Side-chain changes in a minibinder for acyl-CoA binding protein 4

Our target is acyl-CoA binding protein 4: MVSFEEAAELAKNFSKKPTDSEFLEFYGLFKQATVGDVNIDKPGILDLKKKAMYEAWNAHKGLSKDAAKEAYVKVYEKYAPKYA

We start from this minibinder: SAFLDSLSPGERKEYKKMIAVIIPRLIKEIPKTKKELAQAQKDLKKAKAELKKNPTAASRAAVTATENEIMDLKVALIYLTSKLKLYQAHQAQ

Every structure and ranking here is a computed prediction, and none comes from a laboratory measurement.

We begin with Y79W, in the binder's third helix, which ranks about the same as the starting design. The tyrosine lies against the target's K51 and A52. Tryptophan also reaches target L48, but the binder's V75 loses touch with A52. The starting design remains the template, our best design so far, on which each mutant is built.

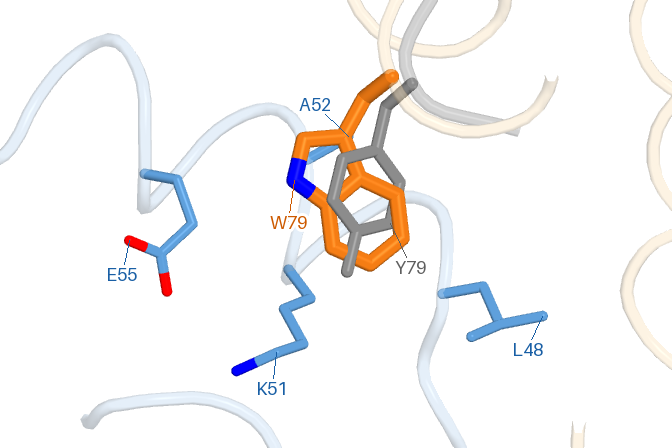
Y79W is shown with the old side chain in gray, the new one in orange, and target L48, K51, A52 and E55 in blue. Here and below, any dashes link polar atoms that lie close in one sampled model; the text goes by what most predictions agree on, which may be fewer bonds.

R25M+N68W also ranks level with the template. In the second helix, methionine rests on target L46 as arginine does. In the third, N68 only grazes target F30, while tryptophan covers F30, T34 and V35. That extra surface brings the pair no advantage.

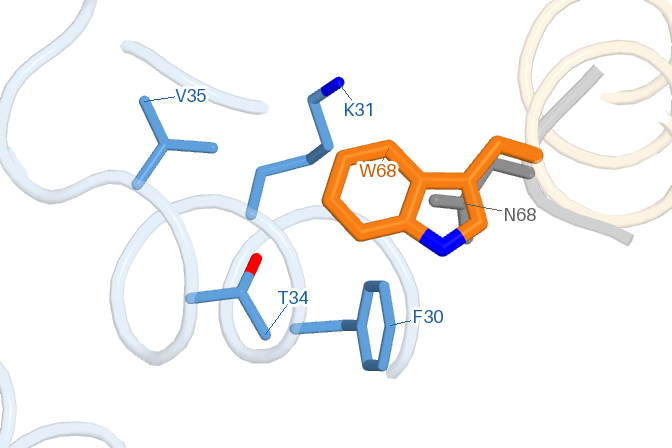
N68W appears beside target F30, K31, T34 and V35.

With I22V, in the second helix, the ranking hardly moves. Isoleucine meets the target's I45 and L48, and valine, one carbon smaller, keeps only L48.

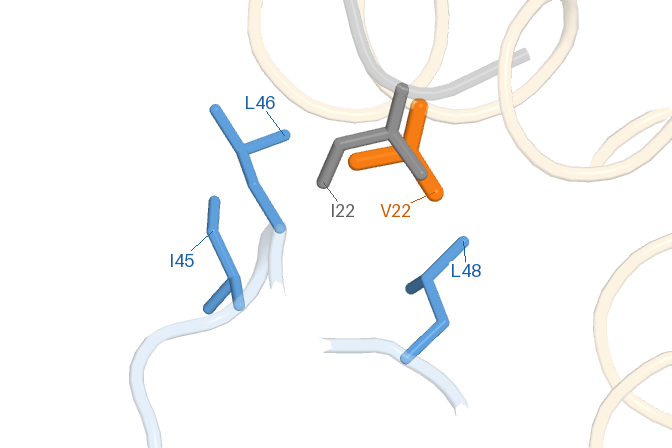
Here is I22V with target I45, L46 and L48.

T81K, in the third helix, makes no real difference either. Neither threonine nor lysine holds a steady contact with the target here, and the template stays.

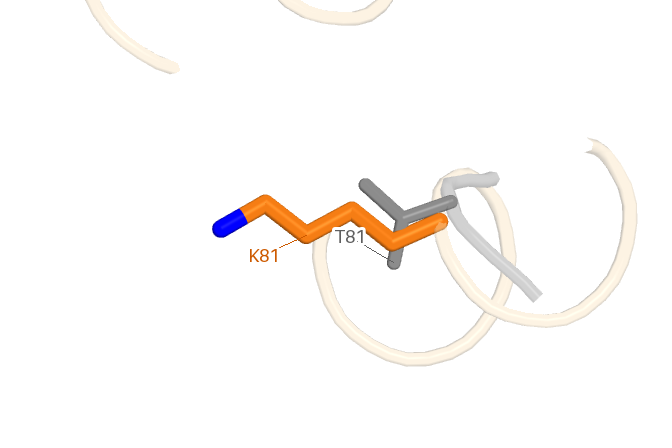
T81K is shown with no target residue near enough to draw.

Now take I22V+L80M+T81K, which ranks better and becomes the template. Methionine takes over leucine's contact with target L48, V22 only brushes the target, and K81 has no steady partner. The binder's R25 and E29 now also lean on L48, with E29 giving up its salt bridge to target K49. Since the other two edits are neutral alone, we may suspect the flexible methionine, though the gain could need the combination.

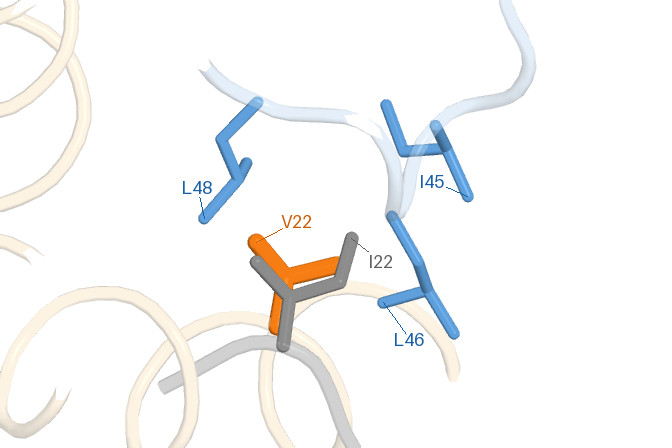
The I22V edit of this mutant sits near target I45, L46 and L48.

P9S leaves the ranking essentially unchanged. This position lies early in the second helix, where neither proline nor serine steadily engages the target, and proline stays.

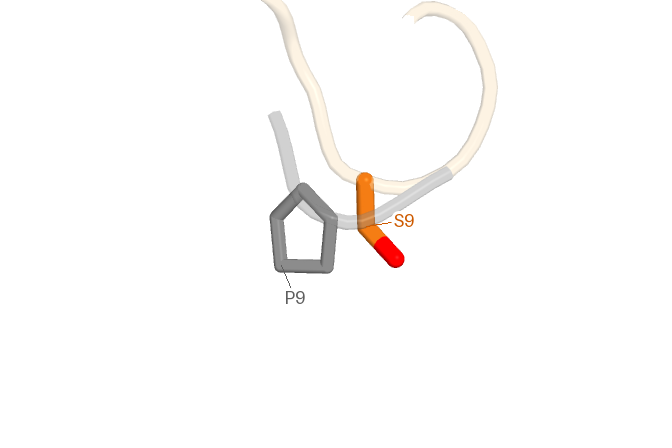
P9S appears with no target residue in drawing range.

Next is L26I, in the second helix, and it ranks better. Both isomers press against target L48, and elsewhere the binder's M71 picks up target F23. Isoleucine branches closer to the backbone, which may adjust how the helices sit, although the contacts don't establish that. We carry I26 forward.

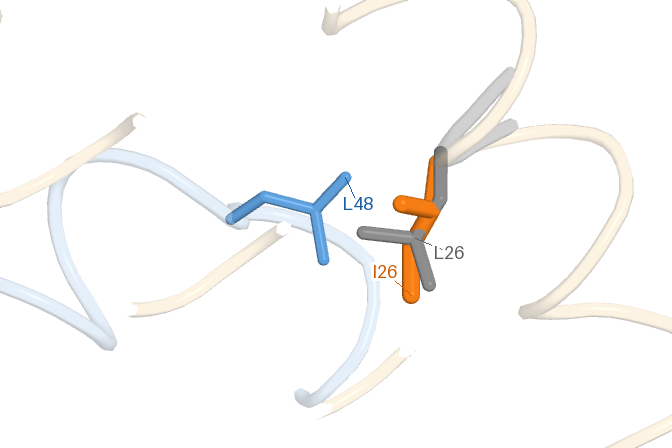
L26I is seen next to target L48.

M18S+R25M+L73R ranks worse. The binder's R25 hydrogen-bonds to the backbone of target L46 and lies along L46 and L48, whereas methionine merely skims L46. The other edits remove faint contacts with target I45 and K49. A looser fit around the target's I45 and L46 loop may outweigh the salt bridges gained elsewhere, but we can't blame any one edit.

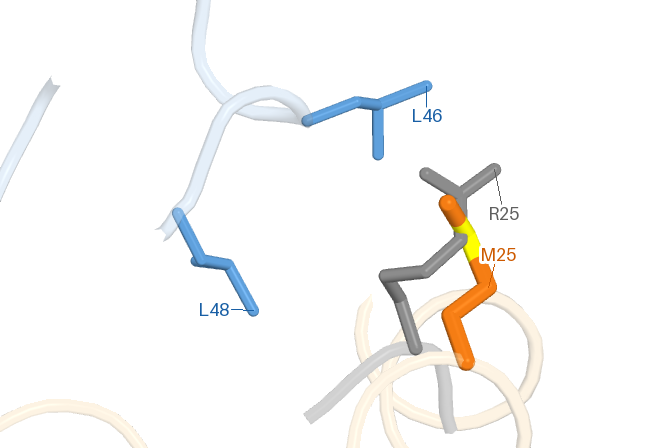
R25M is drawn with target L46 and L48.

Y79M, on its own, also ranks worse than the template. Methionine keeps target A52 and reaches L24 but lets go of K51, and the binder's second helix loses some contacts with target L46 and K49. Tyrosine and tryptophan both lie against K51, so a broad ring probably suits the hydrocarbon stem of that lysine.

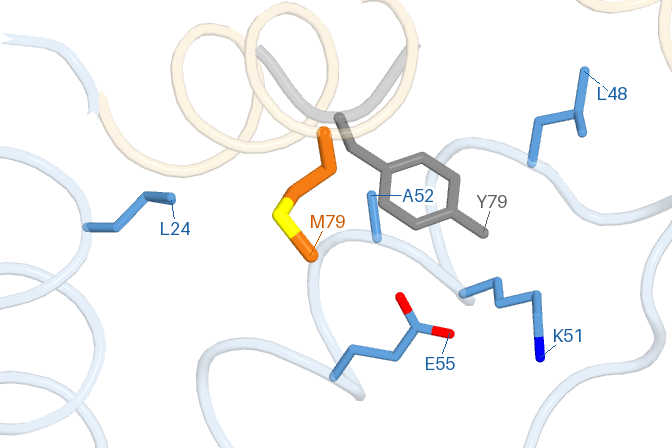
Y79M appears among target L24, L48, K51, A52 and E55.

For R25L+K74E+Y79F, the result is a worse ranking. Leucine cannot make arginine's hydrogen bond to target L46. Glutamate still touches target F23 but reverses the charge, and phenylalanine keeps target K51 and A52 while adding E55. Keeping a ring is not enough in this mutant, and the source of the loss remains open.

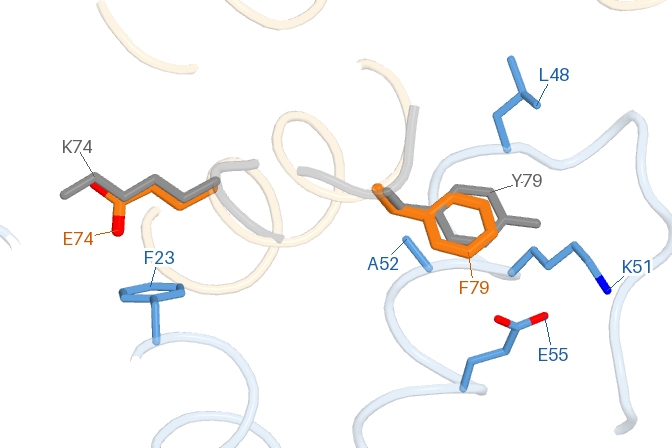
Y79F and K74E are shown with target F23, L48, K51, A52 and E55.

E36D+K74R+I78T ranks worse too. Aspartate preserves the salt bridge to target K49, and arginine stays on target F23. The binder's I78 spans target D20, F23 and L24, while the smaller, more polar threonine misses F23. Poorer cover of that hydrophobic patch is a plausible cause, though no edit is isolated.

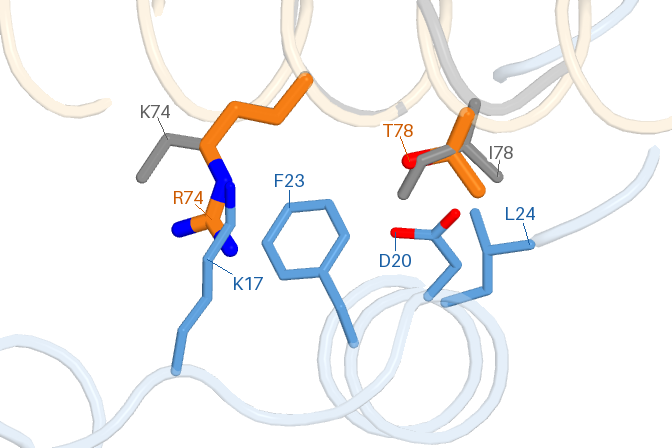
I78T and K74R appear alongside target K17, D20, F23 and L24.

V22L+M71R comes out about even with the template, which we keep. Leucine holds target I45 but loses L46. Arginine retains methionine's contacts with target Y27 and F30, drops F23, and brings its positive charge near target K12. Its long stem may partly stand in for methionine.

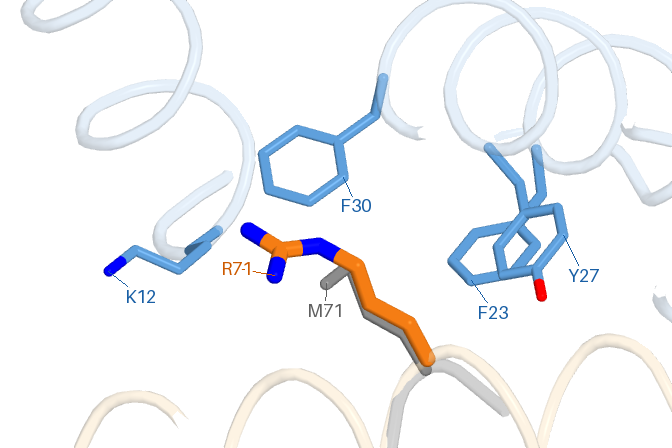
Here is M71R with target K12, F23, Y27 and F30.

M71I+I78Y+Y79R ranks far worse. In the template, these third-helix positions cover the target's F23, Y27 and F30, along with D20, L24, K51 and A52. The mutant cannot be placed on the target with confidence, so we have no reliable new contacts to explain the drop.

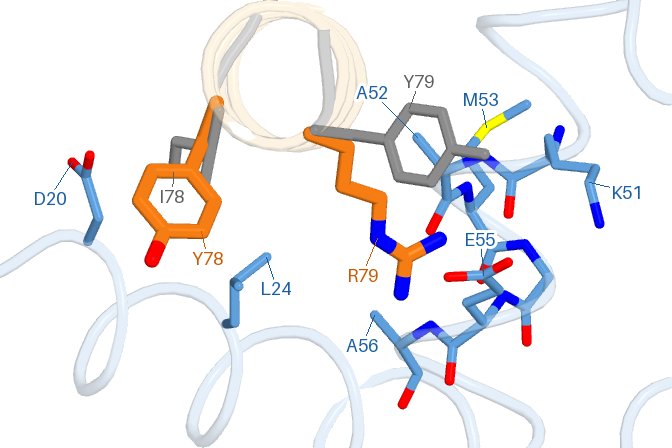
Y79R and I78Y are laid onto the template's pose, near target residues including D20, L24, K51 and A52.

With E67S+L73I+M80Q, the design again ranks far worse. Serine gives up glutamate's salt bridge to target K12, and isoleucine loses a slight touch on target K49. Polar glutamine leaves target L48, as does the binder's E29. Uncovering that leucine may be costly, but the three effects cannot be separated.

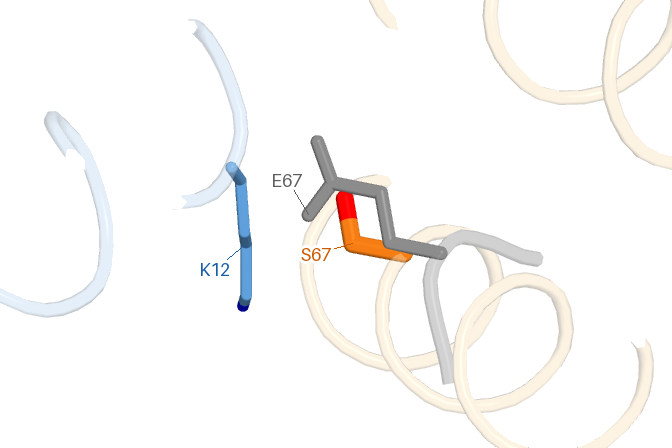
E67S is shown beside target K12.

R25M+I78S ranks worse than the template. Serine hydrogen-bonds to target D20 but abandons F23 and L24, while methionine keeps only a trace of arginine's contact with target L46. The new polar bond apparently does not make up for what the pair loses.

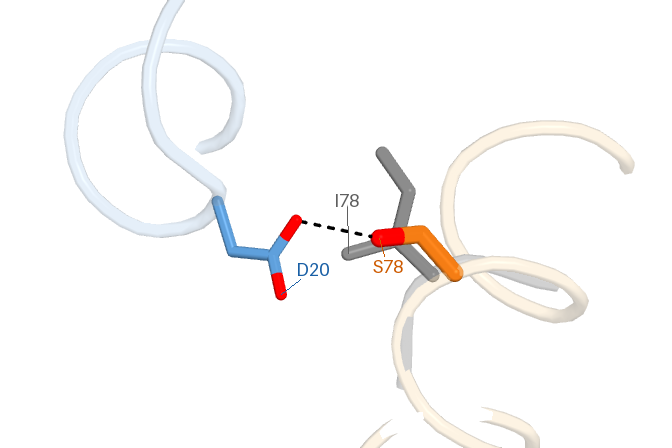
I78S appears with target D20, the old binder laid onto the new pose.

R25E alone ranks about the same, so arginine stays. Glutamate still rests on target L46, without the backbone hydrogen bond or the contact with L48. Losing those interactions is therefore unlikely to explain, by itself, the poorer mutants that carry R25M or R25L.

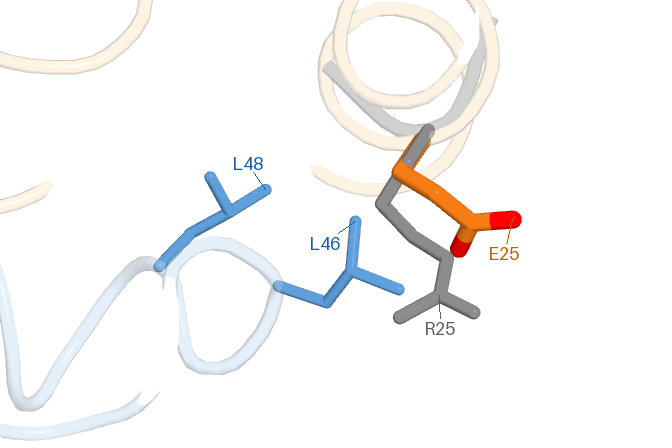
R25E is seen with target L46 and L48.

I30R+E67K ranks better, and both edits enter the template. Binder position 30 has no steady target contact before or after. The binder's E67 pairs with target K12 but sits near the like-charged E9, whereas lysine forms a salt bridge with E9 and still lies against K12. The binder's K81 also gains a bridge to target D20. Better charge matching is a likely reason, though R30 may contribute indirectly.

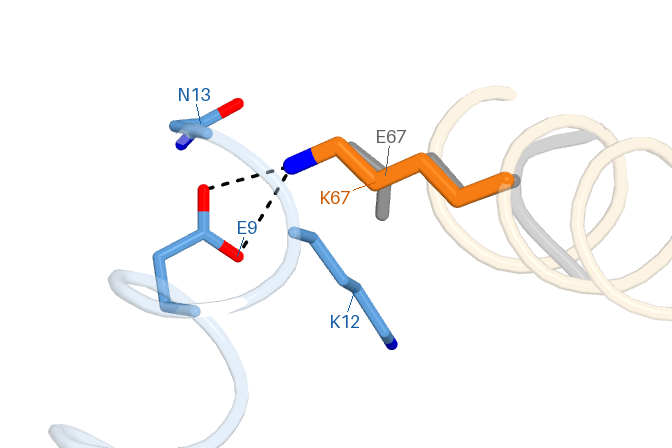
E67K is drawn with target E9, K12 and N13.

Against that template, I78F+Y79D ranks far worse. Phenylalanine touches only target D20, losing isoleucine's hold on F23 and L24. Aspartate keeps target A52, loses K51 and puts a negative charge near E55. Lost packing and charge repulsion could both play a part.

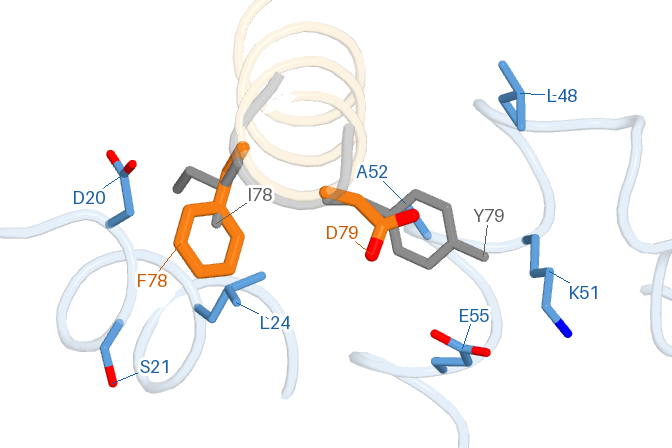
I78F and Y79D appear with target residues including D20, L24, K51, A52 and E55.

R25H ranks on a par with the template and is not carried forward. Histidine reproduces arginine's hydrogen bond to the backbone of target L46, as well as its packing against L46 and L48.

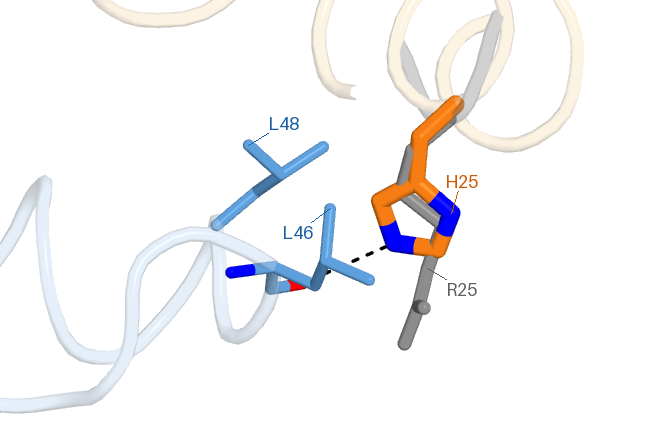
R25H is shown next to target L46 and L48.

The best design overall carries I22V+L26I+I30R+E67K+L80M+T81K, ranks far better than the start, and has a confidently predicted interface: SAFLDSLSPGERKEYKKMIAVVIPRIIKERPKTKKELAQAQKDLKKAKAELKKNPTAASRAAVTATKNEIMDLKVALIYMKSKLKLYQAHQAQ

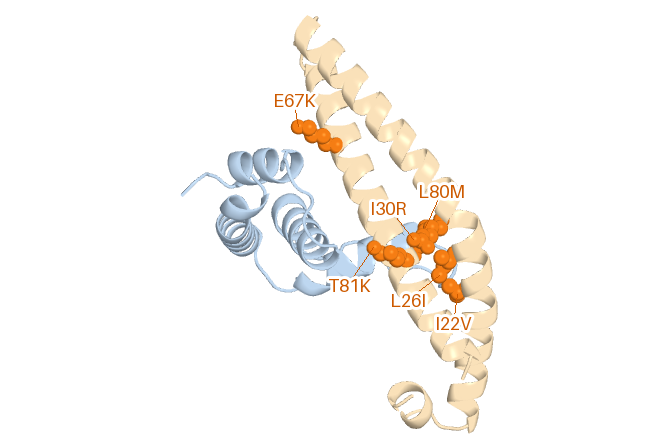
The whole final complex has the target in pale blue and the binder in pale orange, with side chains that differ from the start as orange spheres.

So what does this target want from a binder? The predictions favor hydrophobic cover in two places. The binder's I26 and M80 meet target L48, with V21 and V22 on the neighboring loop. The binder's M71, V75 and I78 cover the patch formed by target F23, L24, Y27 and F30. They also favor an aromatic ring at binder position 79, against target K51 and A52, where tyrosine and tryptophan do about equally well.

Around these patches, the favored design matches charges: binder E36 with target K49, binder K67 with target E9, and binder K81 with target D20. The binder's D72 adds a hydrogen bond to target Y27. Binder position 25 is more forgiving, accepting arginine, histidine or glutamate.

The predictions argue against giving up the ring at binder position 79. More tentatively, since the evidence comes from combined edits, they disfavor small polar or bulky aromatic residues at 78, a charge at 79, and a polar side chain at 80.